An isoleucine on a strand of the target offered a binder two things at once: a hydrophobic side chain to lean on and a stretch of backbone to pair with. Beside it lay helices bearing leucine, valine and methionine, fringed with acidic residues. The target was a Halobacterial output domain-containing protein from Halodesulfurarchaeum, and the design was an 85-residue minibinder. All structures and binding effects described here were computed, and none were measured.

Target sequence: MVSVGDMQMIEPDGPYAEMMTQLVDATEDELRLVFQYDSESVDISFLREDLLSEDMVPRVDELHSRSKIIETSPTEDTESNYGELEANISVYEDTFVLQFIGQEGDGMVAVADRDGGGLVRKVF

Starting binder: SRREPIRREFEKVREERDRFAREGRPGHAAVYGKAIELYEELKADPRITARQAVRRLVAAMRRHGVKMTLRILHILELLVEVAEQ

Predicted complex (target, then binder):
Amino acid sequence: MVSVGDMQMIEPDGPYAEMMTQLVDATEDELRLVFQYDSESVDISFLREDLLSEDMVPRVDELHSRSKIIETSPTEDTESNYGELEANISVYEDTFVLQFIGQEGDGMVAVADRDGGGLVRKVF
Amino acid sequence: SRREPIRREFEKVREERDRFAREGRPGHAAVYGKAIELYEELKADPRITARQAVRRLVAAMRRHGVKMTLRILHILELLVEVAEQ
Repeated sequence: MVSVGDMQMIEPDGPYAEMMTQLVDATEDELRLVFQYDSESVDISFLREDLLSEDMVPRVDELHSRSKIIETSPTEDTESNYGELEANISVYEDTFVLQFIGQEGDGMVAVADRDGGGLVRKVF
Repeated sequence: SRREPIRREFEKVREERDRFAREGRPGHAAVYGKAIELYEELKADPRITARQAVRRLVAAMRRHGVKMTLRILHILELLVEVAEQ
């Protein structure tokens, strides 16, 4: 596991470990938070240290709940037409939230700062 | 003041440590014990920074293979709050 000058990462394990390591290495200056999850639990792999003053527990809990809801949101019709949902991106004014969706109610969530000129700006 | 709610939270952390020890989970017990130790050190020594306390707890988690759960994140946030008082 790479320590990157923000909160020291616990070595991730499980199906997302390599992806998390690569994501942290590639996006350190922009990355706020990364966690793996299943239906019942969260395993935080990265948290930018300045966020520890920001009451992050309820924010991570909400992201976990939201991620589970998003996973089941497509209708059978939608999935028949397009396949299973594998990822979701939510773009906000200052951040984006990326979710990778696993096969058994598990997944990974990353939250990052926007680098300017993002997708939301193109739409507005 | 925030002192009494935080003190009560660390009483719960002590109960959780003891439960982990009884359940045969010594790594978790050690990490929760380290959190209690840091809480007491922060109250006694204003020179210890929030950053130092966080890094020390994370190092204990790494040593014992303990994952960063929402509960441990909450404990870390409490330690930061104590350090910044």

The binder faced the site with helices 3 and 4, and the loop between them met that isoleucine, I44. Each mutant was built from and compared with the incumbent, the best design so far.

The first mutant carried K67N, at a loop lysine that formed salt bridges with the target's D13 and D43. After this edit, predicted affinity was lower. The asparagine hydrogen-bonded to D43, but the salt bridges vanished, as did some packing by binder residues R51 and E77. A positive charge probably suited this acidic patch better.

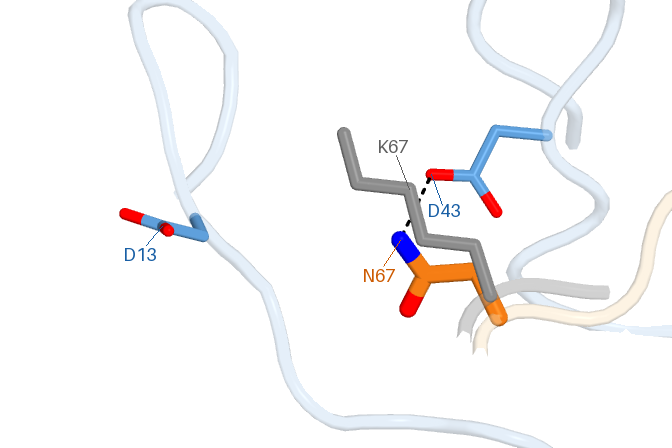
K67N beside target D13 and D43, with the old side chain in gray, the new in orange and target residues in blue. Dashes in these pictures mark polar contacts in a single prediction; the discussion ignores those that don't recur across predictions.

M68F changed the neighboring methionine, which lay against target M7 and I44 and shared a backbone hydrogen bond with I44. Given this edit, the model expected improved binding, and the mutant became the incumbent. Phenylalanine kept those contacts and added a hydrogen bond from its backbone to target D43. Its rigid ring may have seated the loop more firmly along the strand.

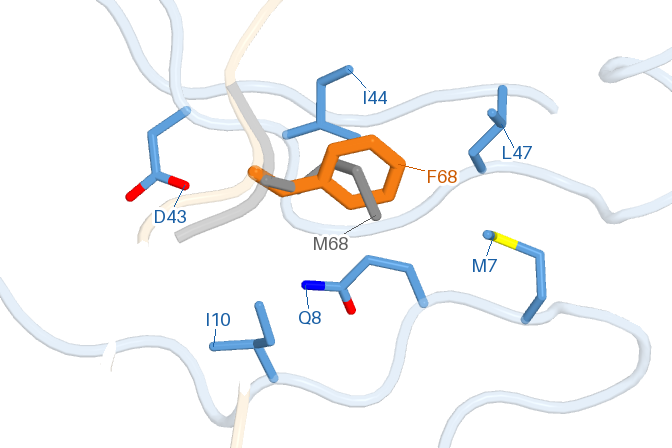
M68F among target M7, D43 and I44.

E77Q neutralized a helix 4 glutamate that touched target L52, D55 and M56, hydrogen-bonding to the M56 backbone while sitting near D55's like charge. With this edit in the incumbent, predicted binding held roughly steady, and E77 stayed. Glutamine bonded to the backbone of target L51, L52, E54 and M56 but lost the packing, so gains and losses perhaps cancelled.

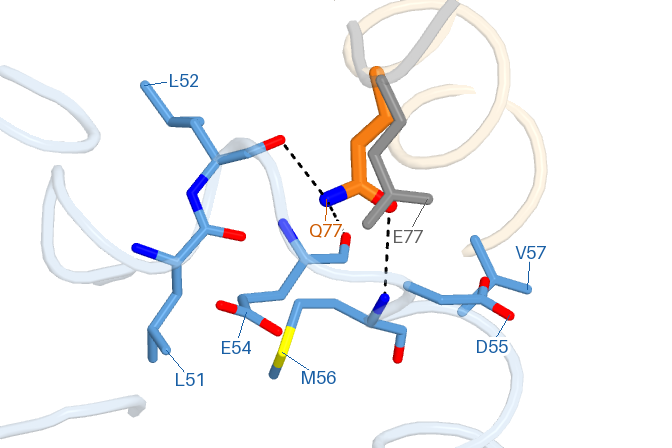
E77Q near target L51, L52, E54, D55 and M56.

E77D shortened that same glutamate, next to target D55 and M56, by one carbon. Predicted affinity fell sharply, and the binder could no longer be placed reliably. Aspartate likely kept the repulsion from D55 while lacking the reach to bond with the target backbone.

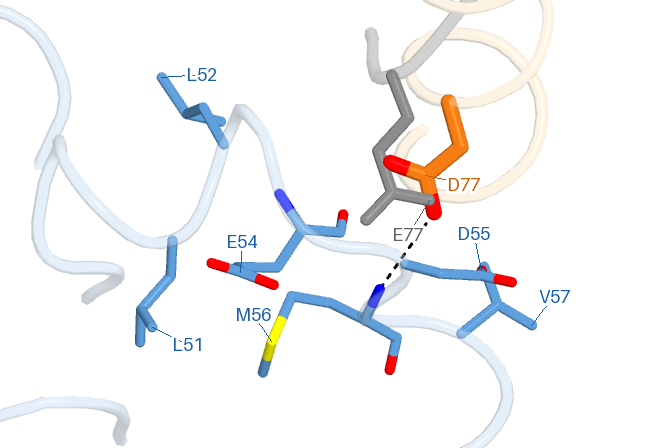
E77D near target L52, D55 and M56.

E84L replaced a glutamate at the end of helix 4 that made light, polar contact with target S53. The computed outcome was a greatly destabilized complex, with no dependable binding mode. Leucine's side chain cannot hydrogen-bond to serine, although so small a contact hardly explains so large a loss.

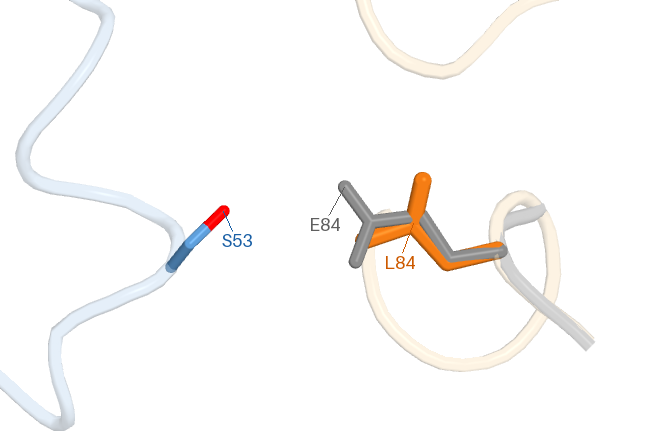
E84L overlaid on the incumbent's pose, with target S53.

L76V trimmed a helix 4 leucine that only grazed target M7 and L52. The L76V form was predicted to grip the target more tightly, and it joined M68F in the incumbent. Valine merely brushed L52, and the binder's E77 stopped packing against that residue. The contacts did not explain the gain.

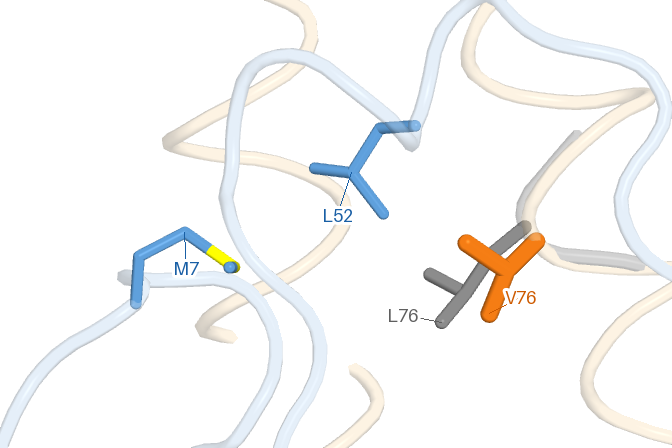
L76V with target M7 and L52.

F68Q put a polar amide in place of the ring that rested on target I44, where the loop's backbone bonded to D43 and I44. After the swap, modelled affinity was far lower, and no trustworthy arrangement emerged. Glutamine has the same backbone to offer, which suggests that the pairing needed support from a well-fitting hydrophobic side chain.

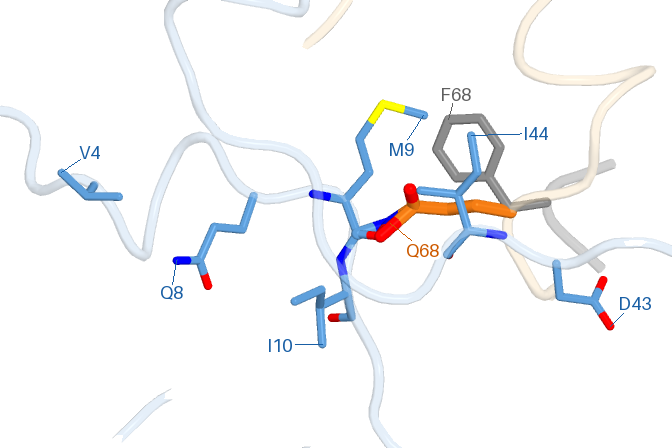
F68Q near target I10, D43 and I44.

R51K+V54K+V58L+L70Y altered both interface helices. In the incumbent, R51 formed a salt bridge with target E49, V54 and V58 skimmed target L52 and V4 respectively, and L70 nestled against target V42, V60 and D61. Given these edits, the model expected greatly diminished binding. It found no convincing placement. A charge near L52 or a bulky ring at binder position 70 could have been responsible, but neither was isolated here.

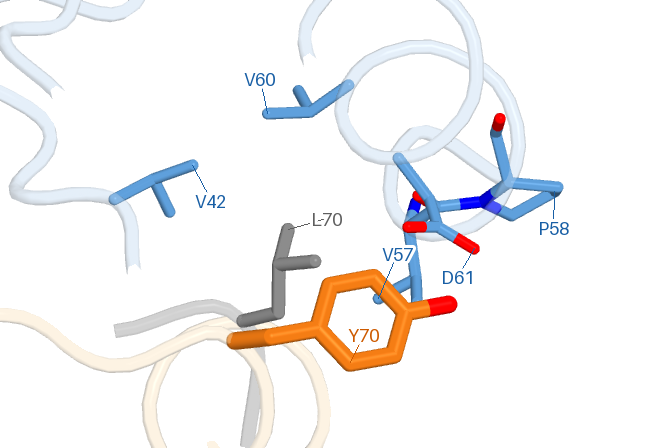
L70Y overlaid on the incumbent's pose, with target V42, V60 and D61.

L70F changed only the leucine lying against target V42, V60 and D61. When it was introduced, predicted binding declined steeply, leaving the binder's position uncertain. Since phenylalanine is also hydrophobic, the trouble was probably its size or flat shape.

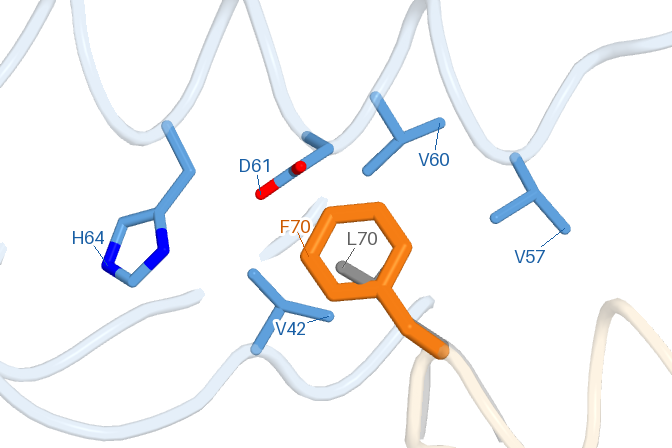
L70F overlaid on the incumbent's pose, with target V42, V60, D61 and H64.

K67M returned to the loop lysine, which in this incumbent simply lay against target D43. With the binder so modified, computed affinity fell a long way, and no clear binding mode remained. Methionine has similar length but no charge, so the lysine's attraction to the acidic surface may have mattered even without a steady salt bridge.

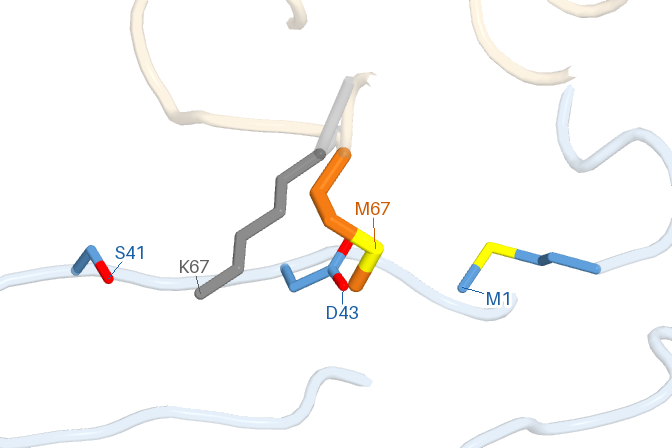
K67M overlaid on the incumbent's pose, with target S41 and D43.

R62I+F68R+E77F+E84Y replaced an arginine with no lasting target contact, the ring on target I44, and the glutamates beside target D55 and S53. The predicted result was a severely destabilized complex whose geometry could not be settled. Putting a charge against I44 was a plausible cause, though any of the edits could have contributed.

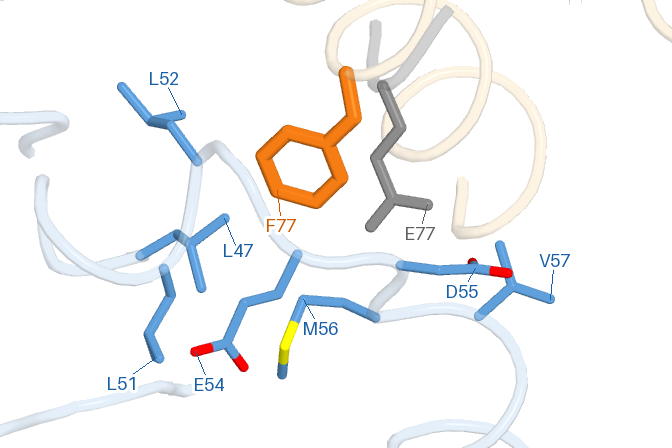
E77F near target L52, D55 and M56.

R62L edited that helix 3 arginine alone, with no regular target contact at stake. This form was predicted to grip far less tightly, and it docked in no reliable way. Interface contacts offered no explanation; the arginine may have supported the binder's own fold or charge balance.

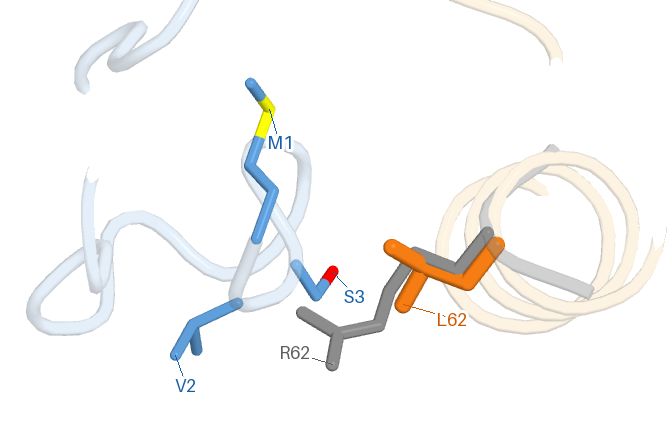
R62L overlaid on the incumbent's pose, with target M1, V2 and S3.

R55Y replaced another helix 3 arginine, which touched target D6 and formed a salt bridge with it. After the edit, predicted affinity was lower. Tyrosine leaned on target V2 instead, and that packing apparently did not repay the lost charge pairing.

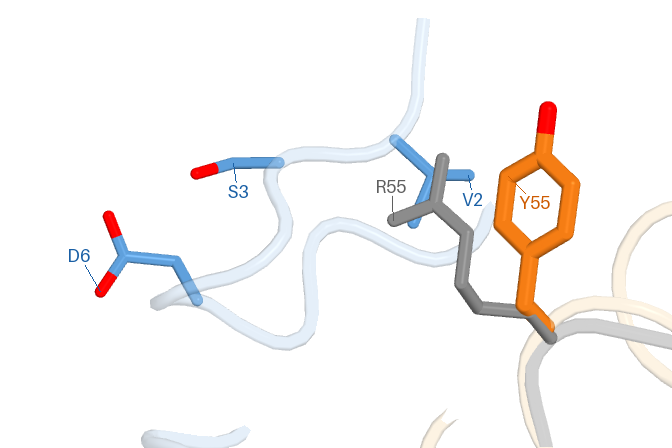
R55Y with target V2, S3 and D6.

F20Y+D45N+V58R+F68M changed two residues outside the interface, the valine that grazed target V4, and the ring on target I44. Given this set, the model expected diminished binding. The binder's R58 reached target Q8 and M9, bonding to the Q8 backbone, while M68 preserved the contacts with the strand. Undoing the earlier gain at position 68 may have outweighed the new contacts, but the effects could not be separated.

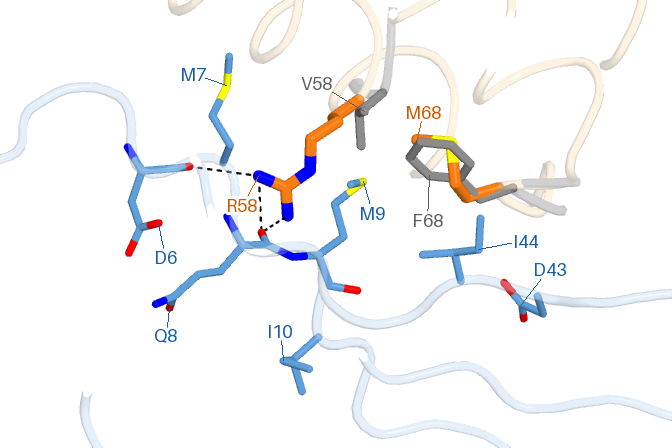
F68M and V58R with target Q8, M9, D43 and I44.

P5F+E16D+R51H+E77H changed two helix 1 residues that made no steady target contact, the arginine paired with target E49, and the glutamate against target D55 and M56. When these entered the incumbent, predicted binding improved, and all four were carried forward. H51 packed against target E49 and hydrogen-bonded to it, H77 touched target D55 and bonded to the E54 backbone, and the binder's L73 gained contact with target V60. Removing a negative charge near D55 while keeping packing and a backbone bond may have helped, but no single edit could claim the credit.

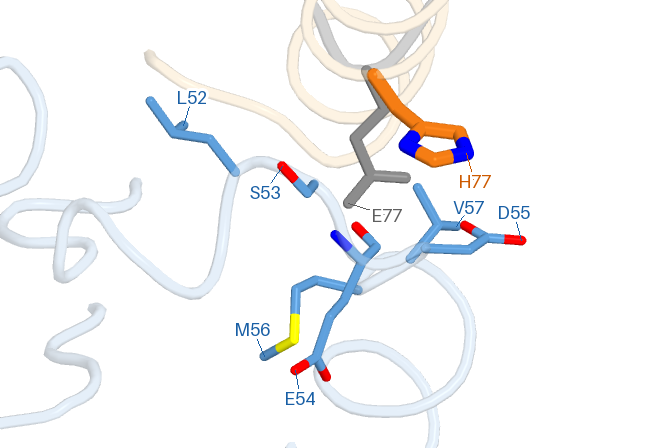
E77H near target E54, D55 and M56.

L70Y, now on its own, replaced the leucine still lodged against target V42, V60 and D61. With this change, predicted affinity fell heavily, and the binder found no secure placement. Tyrosine echoed phenylalanine, suggesting that this spot had little room for an aromatic ring.

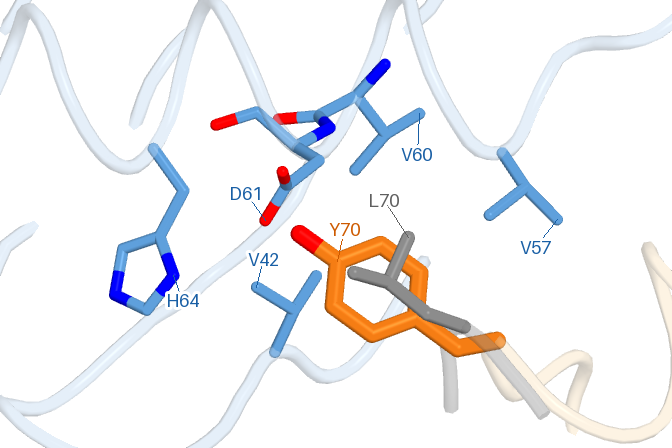
L70Y among target V42, V60, D61 and H64.

V54R+F68L+H77E+Q85A changed the ring on target M7 and I44, the histidine beside target E54 and D55, and two residues without consistent target contacts. The modelled outcome was a much less stable complex with no well-defined structure. Losing the ring and restoring an acid near D55 were both possible causes.

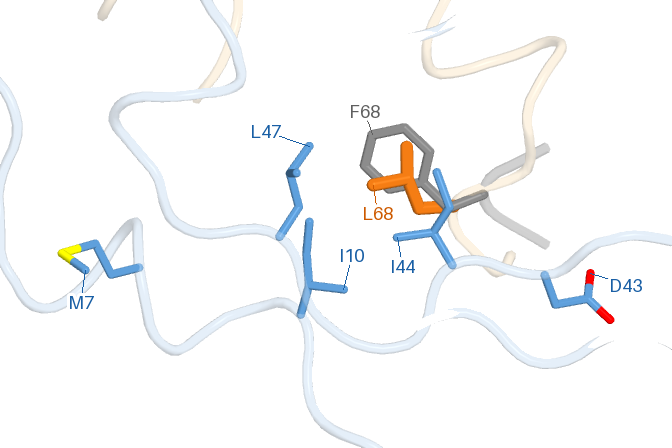
F68L near target M7, I10, I44 and L47.

F68L alone replaced the phenylalanine that covered target M7 and I44 and bonded through its backbone to D43 and I44. This form was predicted to grip much less tightly. Leucine kept the I44 contacts, traded target M7 for M9 and lost the bond to D43. Elsewhere, the binder's K67 regained its salt bridge with D43, but L73 let go of target V60, and E84 of target S53. Branched leucine probably fitted less well than a flat ring or flexible methionine, shifting the wider interface.

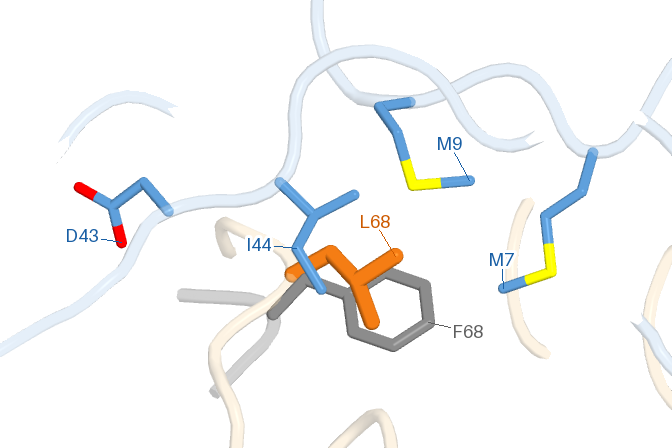
F68L with target M7, M9, D43 and I44.

The best design overall carried P5F+E16D+R51H+M68F+L76V+E77H. It was predicted to bind far better than the start, and its interface was modelled with confidence.

Final binder: SRREFIRREFEKVREDRDRFAREGRPGHAAVYGKAIELYEELKADPRITAHQAVRRLVAAMRRHGVKFTLRILHIVHLLVEVAEQ

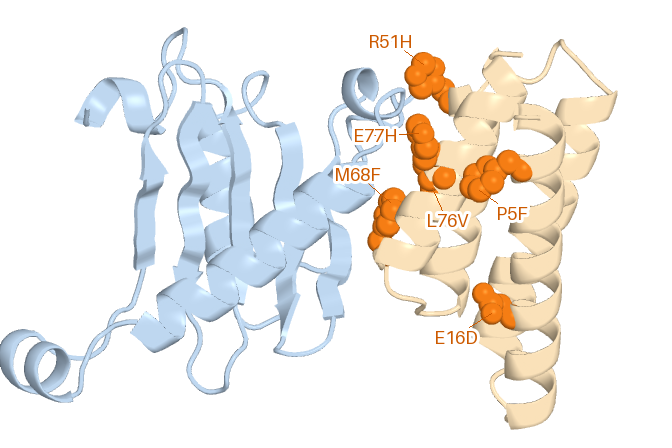
The final complex, with the target in pale blue, the binder in pale orange and side chains that differ from the start as orange spheres.

The predictions favored a binder whose loop paired its backbone with target I44 and laid a phenylalanine, at position 68, across I44 and M7. Methionine was second best there, while leucine and glutamine cost a great deal. Next door, the binder's position 67 preferred lysine, facing the acidic target D43.

On the binder's helix 4, they favored leucine at 70 against target V42, V60 and D61, and valine over leucine at 76. L73 and V80 supplied further hydrophobic packing but were never varied. Position 77 suited a polar side chain long enough to reach the target backbone, and 84 a glutamate near target S53. On helix 3, arginines were preferred at 55 and 62, while arginine or histidine at 51 could engage target E49. The histidines at 51 and 77 and the helix 1 edits were supported only as a group.

The changes to avoid, by these predictions, were aromatic rings at binder position 70, aspartate at 77, and hydrophobic replacements for the charged residues at 55, 62, 67 and 84, even where their contacts looked slight or absent.